# Tuning a nanobody against a DUF480 domain-containing protein

The target is a DUF480 domain-containing protein from Enterobacteriaceae.

Target sequence, possibly a single domain: MNQRSLTPLEARVLAVLVEKESTVPDSYPLSANALTAGCNQKTARDPVMDVSEAEVLAAVEELKALH

Starting nanobody, numbered sequentially rather than by an antibody scheme: QVQLQESGGGLVQAGGSLRLSCAASGNTFFISVMGWYRQAPGKERELVASISRGGRTNYADSVKGRFTISRDNAKNTVYLQMNSLKPEDTAVYYCAAALYNPSMPFPLKESEYDYWGQGTQVTVSS

All structures and binding changes here are computed predictions, not experimental observations.

## Step 1: p.Gly54Ser + p.Tyr100Ile

Binder Gly54 grazes target Pro25 and Tyr28. Binder Tyr100, in CDR3, lies against target Leu17, Pro29, Leu35 and Val60 and hydrogen-bonds to the Leu30 backbone, while its own backbone bonds to target Lys64.

With these mutations, the binder is predicted to grip far worse. No reliable pose emerges. Losing tyrosine's ring and hydroxyl is a plausible cause, though neither mutation is isolated.

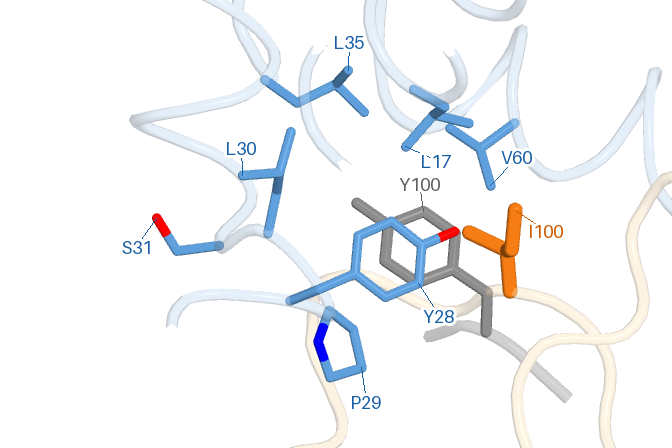
Binder p.Tyr100Ile, old side chain gray and new orange, with target residues including Leu17, Pro29, Leu30 and Val60 in blue. Throughout, dashed lines are the polar contacts of just the one model drawn; the description keeps to bonds found in a majority of the models.

## Step 2: p.Phe30Trp + p.Ser52Thr

Binder Phe30, in CDR1, rests on target Leu63, Lys64 and His67. Binder Ser52, in CDR2, hydrogen-bonds to the backbone of target Tyr28.

Here's the takeaway: predicted binding holds roughly steady, and the starting design remains the running best. Trp30 adds target Leu14, Leu17 and a hydrogen bond to His67, while Thr52 trades serine's bond for contact with target Pro29. The effects may cancel, or both may be small.

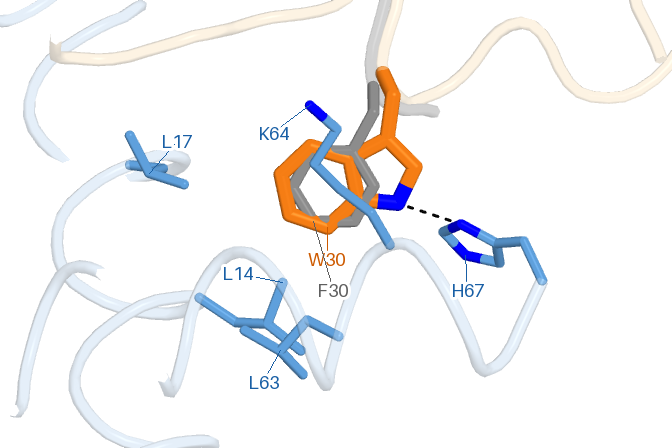
Binder p.Phe30Trp beside target Leu14, Leu17, Leu63, Lys64 and His67.

## Step 3: p.Tyr100Ile + p.Phe106His

Both mutations fall in CDR3, where Tyr100 sits in the target's hydrophobic patch around Leu17 and Phe106 leans on target Pro29.

Taken together, they appear to strongly disfavor binding in the model. The binder cannot be placed with confidence. Ile100 is shared with step 1, which strengthens the suspicion that a short, branched side chain cannot replace this tyrosine.

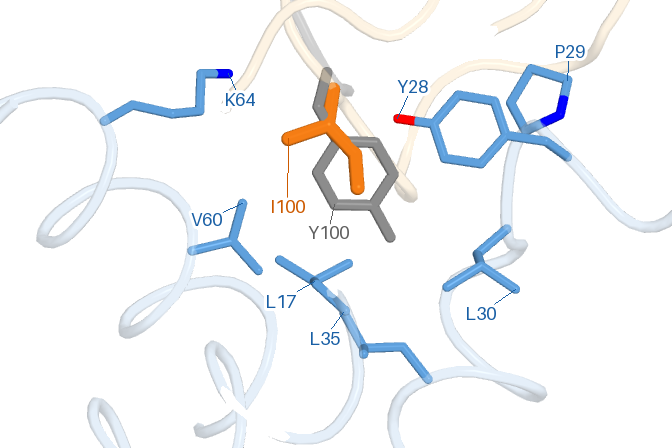
Binder p.Tyr100Ile among target residues including Leu17, Pro29, Leu30 and Lys64.

## Step 4: p.Asn27Glu + p.Phe30Trp + p.Gly54Pro

In CDR1, Asn27 touches target His67, and Phe30 touches target Leu63, Lys64 and His67. In CDR2, Gly54 only brushes target Pro25 and Tyr28.

The predicted outcome is a gain of affinity, and all three mutations enter the running best. Glu27 hydrogen-bonds to target His67, Trp30 covers target Leu17, Leu63 and Lys64, and Pro54 fits against target Glu21, Pro25 and Tyr28. Binder Ser52 and Arg53 lose their hold on target Tyr28. Proline may stiffen its loop while adding contact surface, but the credit cannot be divided.

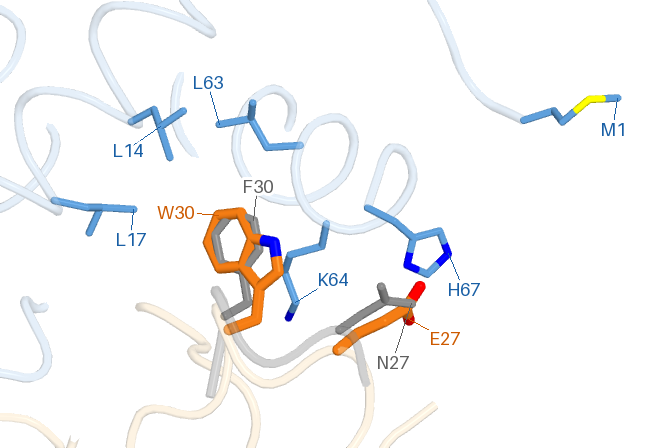
Binder p.Phe30Trp + p.Asn27Glu near target Leu14, Leu17, Leu63, Lys64 and His67.

## Step 5: p.Glu27Thr + p.Trp30Val + p.Val33Phe

Along CDR1, Glu27 bonds to target His67, Trp30 spans target Leu17, Leu63 and Lys64, and Val33 meets target Pro29.

With these mutations, the modelled binder holds the target far less firmly, so none is kept. There is no dependable pose to inspect. Valine may be too small at binder position 30, or phenylalanine too bulky at 33.

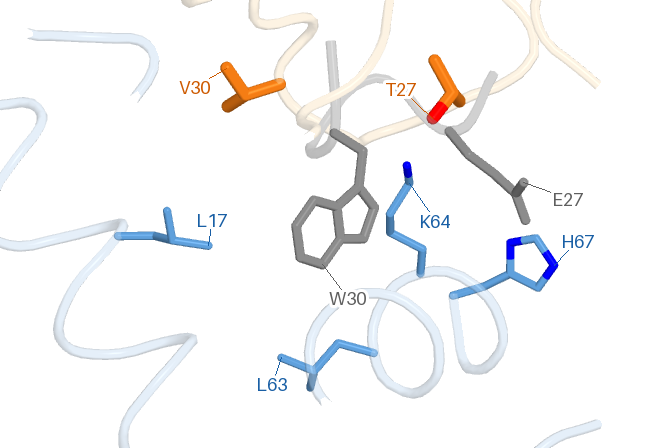
Binder p.Trp30Val + p.Glu27Thr, overlaid on the earlier design's pose, with target Leu17, Leu63, Lys64 and His67.

## Step 6: p.Phe29Met + p.Trp30Phe + p.Tyr100Trp

Binder Phe29 touches target Leu14, and binder Trp30 touches target Leu17, Leu63 and Lys64. Binder Tyr100 occupies its hydrophobic patch, bonded to target Leu30 and Lys64.

The computed binding call is a large loss, leaving the running best unchanged. No convincing pose is found. Since the starting design accommodates Phe30, suspicion falls on the other mutations, particularly Trp100, which is larger than tyrosine and lacks its hydroxyl.

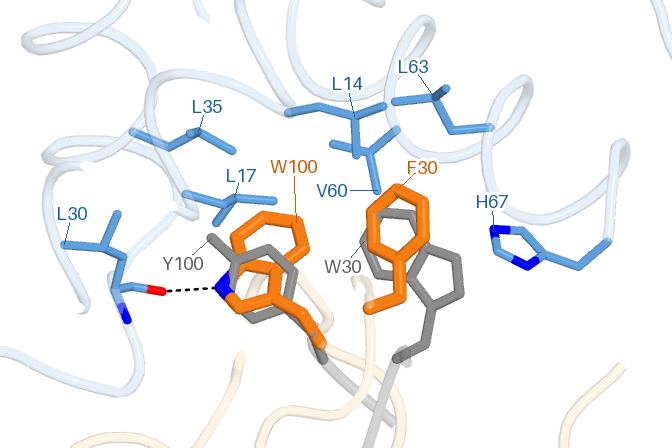
Binder p.Tyr100Trp + p.Trp30Phe with target residues including Leu17, Leu30, Val60 and Leu63.

## Step 7: p.Ser52Thr

In the running best, binder Ser52 only skims target Tyr28 and Pro29.

Taken on its own, p.Ser52Thr is predicted to favor binding, and it is carried forward. Binder Thr52 and Ser32 settle against target Tyr28, and binder Arg56 against target Asp26. Ser32 leaves target Pro29, and binder Glu27 loses its hydrogen bond. Unlike in step 2, serine has no bond to give up here, which may let threonine's extra methyl group pay off.

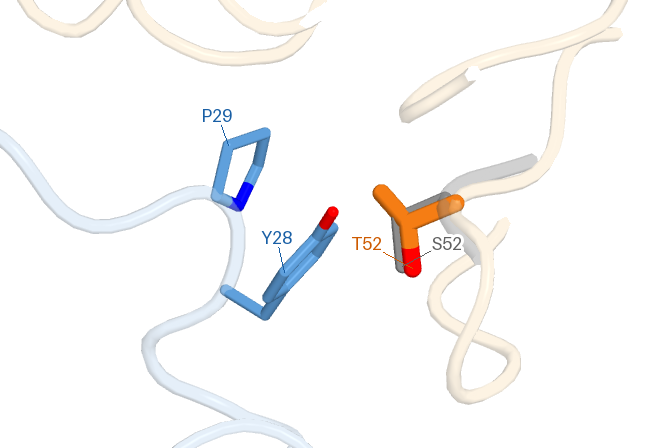
Binder p.Ser52Thr next to target Tyr28 and Pro29.

## Step 8: p.Leu99Ile + p.Pro105Thr

In CDR3, Leu99 rests on target Lys64, while Pro105 has no lasting target contact.

The takeaway is that predicted binding improves, and both mutations join the running best. Ile99 scarcely reaches target Lys64 and Thr105 finds no stable partner, but binder Pro102 gains contact with target Val60, and binder Met104 with target Pro29. The benefit may therefore come indirectly, through the loop's shape.

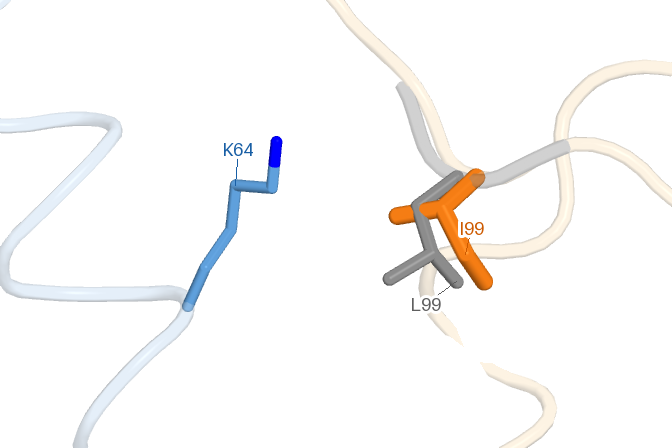
Binder p.Leu99Ile beside target Lys64.

## Step 9: p.Val33Tyr

Binder Val33, in CDR1, now makes no consistent contact with the target.

With p.Val33Tyr, the binder is expected to grip worse, so valine stays. Tyr33 reaches target Pro29, as do binder Ser32 and Thr52, but those two and binder Arg53 all come away from target Tyr28. The large ring seems to gain its contact by displacing useful neighbors.

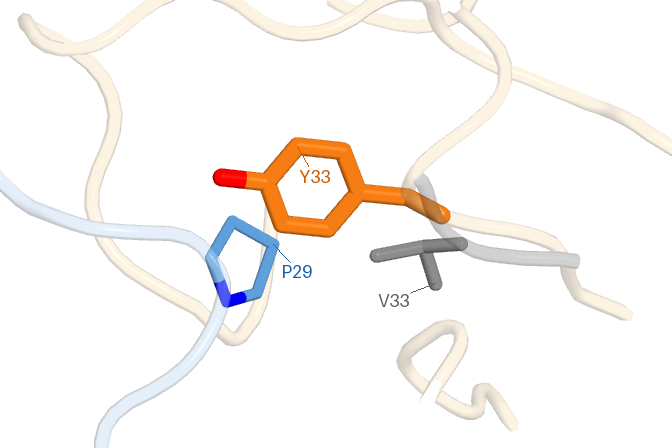
Binder p.Val33Tyr beside target Pro29.

## Step 10: p.Phe29Ile

Binder Phe29, in CDR1, lies across Leu14 and Val18 on a target helix.

The prediction is a loss of affinity, and the mutation is dropped. Ile29 loses both contacts and merely brushes target His67. Hydrophobicity alone seems insufficient here, probably because it takes the ring's reach and breadth to cover the helix.

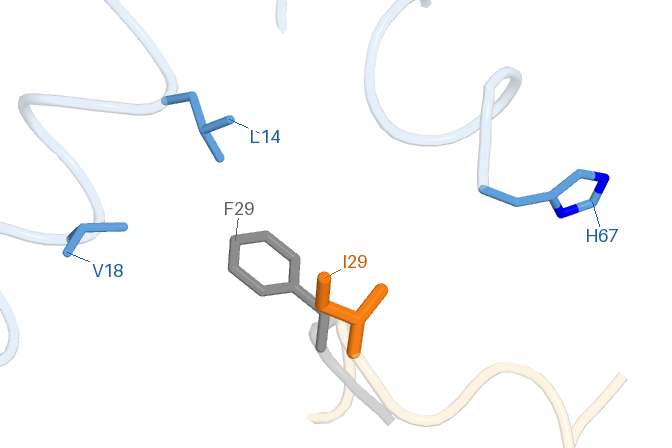
Binder p.Phe29Ile with target Leu14, Val18 and His67.

## Step 11: p.Val33Tyr + p.Tyr113Phe

Neither binder Val33 nor Tyr113, in CDR3, regularly touches the target.

With this pair, the modelled binder holds the target less firmly, and the running best stands. Tyr33 again meets target Pro29, Phe113 remains unengaged, and binder Phe29 slips off target Val18. Given step 9, Tyr33 is the likelier cause.

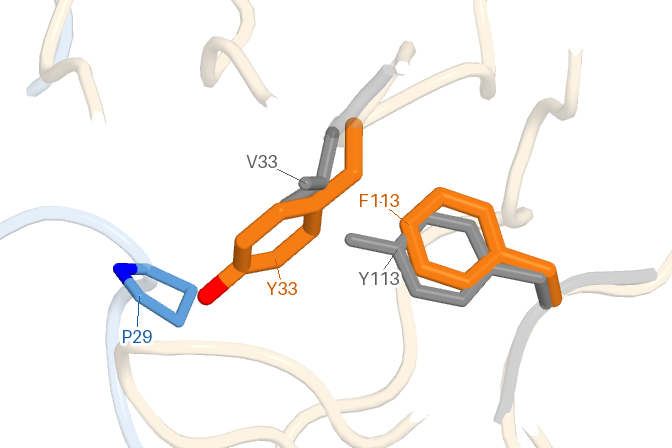
Binder p.Val33Tyr + p.Tyr113Phe with target Pro29.

## Step 12: p.Val33Tyr + p.Phe106Tyr

Binder Val33 lacks a stable target partner, and binder Phe106 lightly touches target Tyr28 and Pro29.

The predicted binding call is a large loss, so neither mutation is kept. Tyr33 contacts target Pro29 while binder Met104 loses it. Tyr106 makes no lasting contact, and binder Thr52 leaves target Tyr28. The loss exceeds that of Tyr33 alone, perhaps because the new tyrosines crowd the same region.

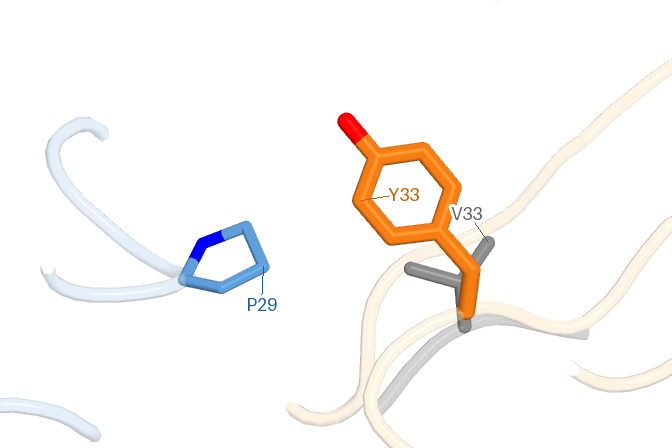
Binder p.Val33Tyr near target Pro29.

## Step 13: p.Val33Tyr + p.Asn58Glu + p.Ala98Leu

Val33 in CDR1, Asn58 in CDR2 and Ala98 in CDR3 all lack persistent target contacts.

With these mutations, the binder's predicted grip is far worse, and all are discarded. Tyr33 and binder Phe106 meet target Pro29, but binder Met104 leaves it, and binder Arg56 no longer rests on target Asp26. Neither Glu58 nor Leu98 engages the target. Extra bulk at the base of CDR3 may compound the disturbance from Tyr33.

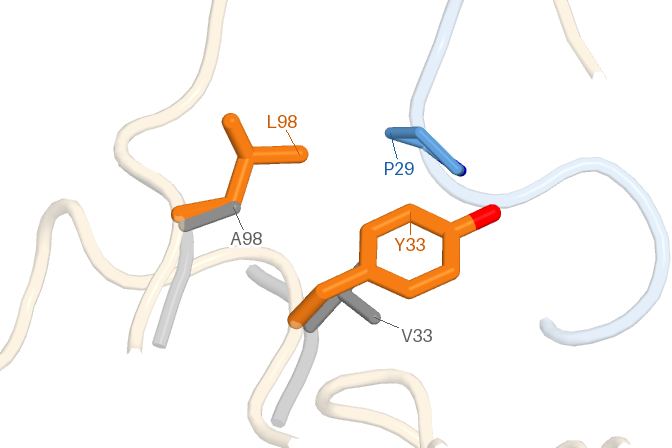
Binder p.Val33Tyr + p.Ala98Leu with target Pro29.

## Step 14: p.Asn58Glu

Binder Asn58, in CDR2, has no regular partner on the target.

Here the takeaway is that computed binding holds about steady, and the running best keeps asparagine. Glu58 is equally unengaged, which probably explains why its charge is tolerated. It is thus unlikely to account for step 13 by itself.

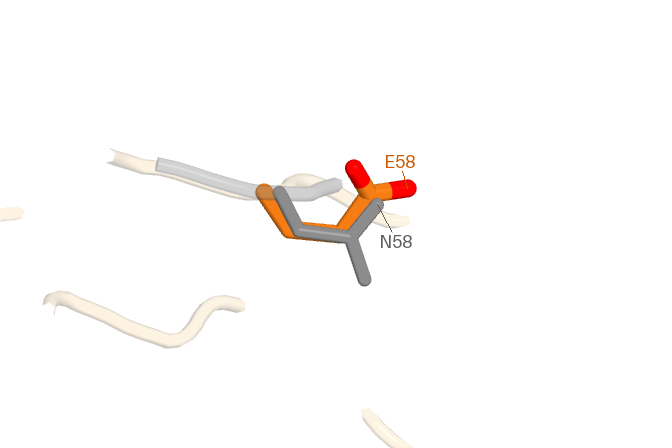
Binder p.Asn58Glu, with no target residue near enough to draw.

## Step 15: p.Pro54Lys

Binder Pro54 nestles against target Glu21, Pro25 and Tyr28.

On its own, p.Pro54Lys is predicted to strongly disfavor binding, so proline stays. Lys54 keeps those contacts and even hydrogen-bonds to the backbone of target Glu21. However, binder Ser32 and Thr52 leave target Tyr28, and binder Arg56 loses its bond to the target Asp26 backbone. Proline's rigidity may be what keeps these neighbors in place.

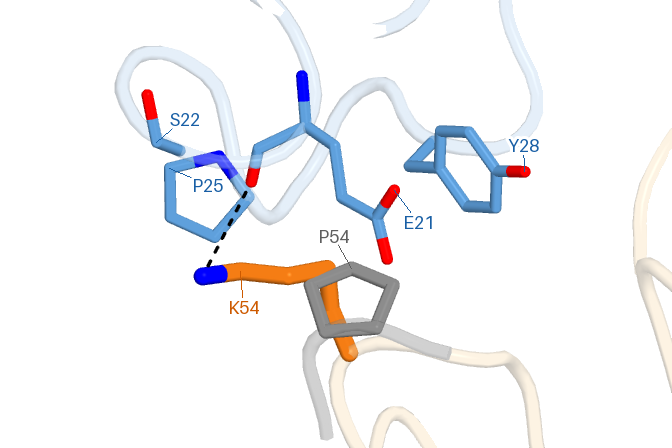
Binder p.Pro54Lys with target Glu21, Ser22, Pro25 and Tyr28.

## Step 16: p.Asn58Glu + p.Phe106Tyr

Binder Asn58 makes no sustained target contact, while binder Phe106 grazes target Tyr28 and Pro29.

The predicted outcome is essentially no change in affinity, and the pair is not adopted. Tyr106 rests on target Pro29, and Glu58 stays unengaged. Tyrosine is tolerated here, suggesting that any harm it does in step 12 depends on Tyr33.

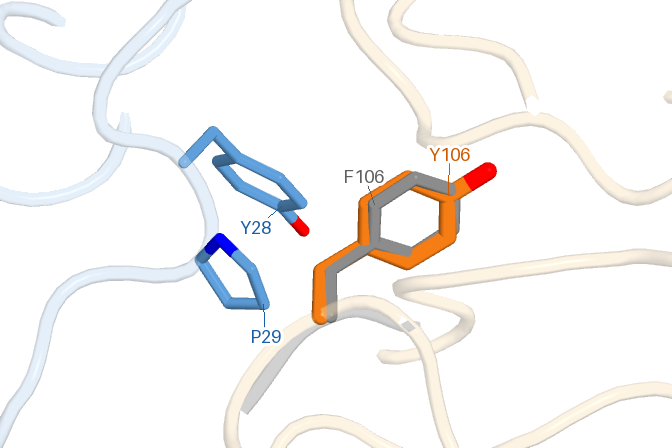
Binder p.Phe106Tyr beside target Tyr28 and Pro29.

## Step 17: p.Ile31Arg + p.Pro54Leu

Binder Ile31, in CDR1, just reaches target Tyr28, and binder Pro54 sits against target Glu21, Pro25 and Tyr28.

With this pair, the binder is predicted to hold the target far less firmly, and neither mutation is retained. No trustworthy pose results. Losing proline's constraint would fit step 15, but the long, charged Arg31 could also be responsible.

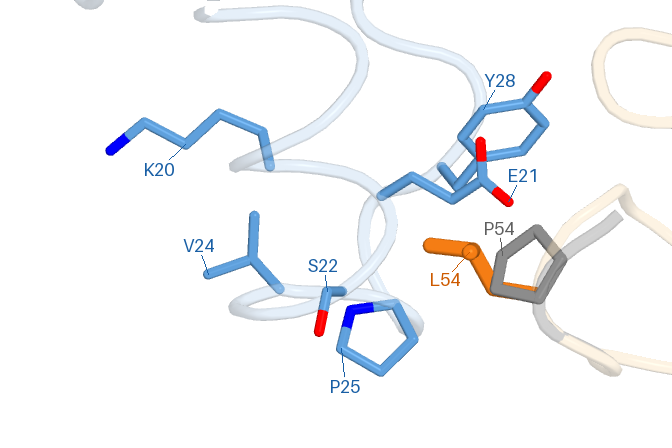
Binder p.Pro54Leu, overlaid on the earlier design's pose, with target residues including Glu21, Pro25 and Tyr28.

## Step 18: p.Tyr113Phe

Binder Tyr113, in CDR3, has no enduring contact with the target.

The computed binding call is no appreciable change, so tyrosine stays. Phe113 finds no partner either. The hydroxyl seems dispensable, which supports Tyr33 as the source of the loss in step 11.

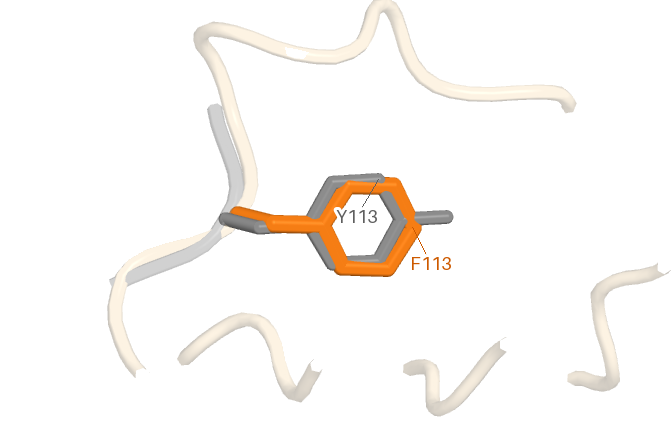
Binder p.Tyr113Phe, with no target residue close enough to show.

## What this target wants from a binder

The overall best design comes from step 8 and carries p.Asn27Glu + p.Phe30Trp + p.Ser52Thr + p.Gly54Pro + p.Leu99Ile + p.Pro105Thr. It is predicted to bind far better than the start, with moderate confidence in the modelled interface.

Its sequence: QVQLQESGGGLVQAGGSLRLSCAASGETFWISVMGWYRQAPGKERELVASITRPGRTNYADSVKGRFTISRDNAKNTVYLQMNSLKPEDTAVYYCAAAIYNPSMTFPLKESEYDYWGQGTQVTVSS

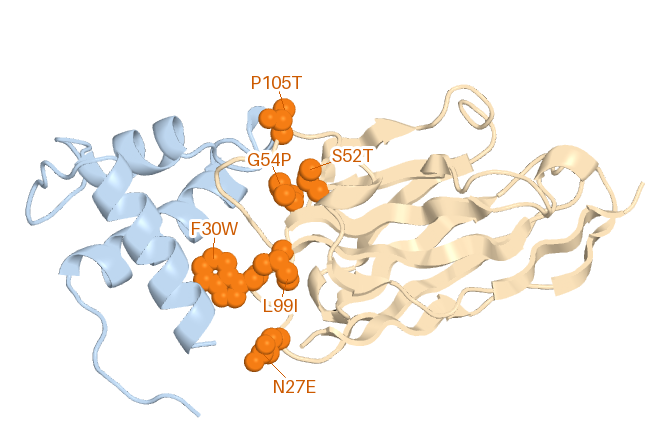
The whole final complex, target pale blue and binder pale orange, with side chains that differ from the start as orange spheres.

The predictions favor aromatic side chains against the target's hydrophobic surfaces. Binder Phe29 covers target Leu14 and Val18, and binder Trp30 covers target Leu14, Leu17, Leu63 and Lys64. Binder Tyr100 combines nonpolar contact with a hydrogen bond to the target Leu30 backbone. Every variant replacing it fares far worse, though always alongside other mutations. Nearby, binder Pro102 meets target Ala32, Leu57 and Val60, and binder Met104 meets target Pro29.

Around target Tyr28, the predictions favor compact, conformationally restricted binder residues, namely Thr52 and Pro54. Polar contacts complete the interface, although none is tested alone. Binder Arg53 forms a salt bridge with target Glu21, binder Arg56 bonds to the backbones of target Asp26 and Tyr28, and binder Glu27 again bonds to target His67 in the final model.

The predictions argue against an aromatic ring at binder position 33, isoleucine at 29, and replacing Pro54 or Tyr100. The substitutions tried at binder positions 58, 106 and 113 offer little. On this target, a new contact appears to be worth having only if the binder keeps its fit around target Tyr28 and Pro29.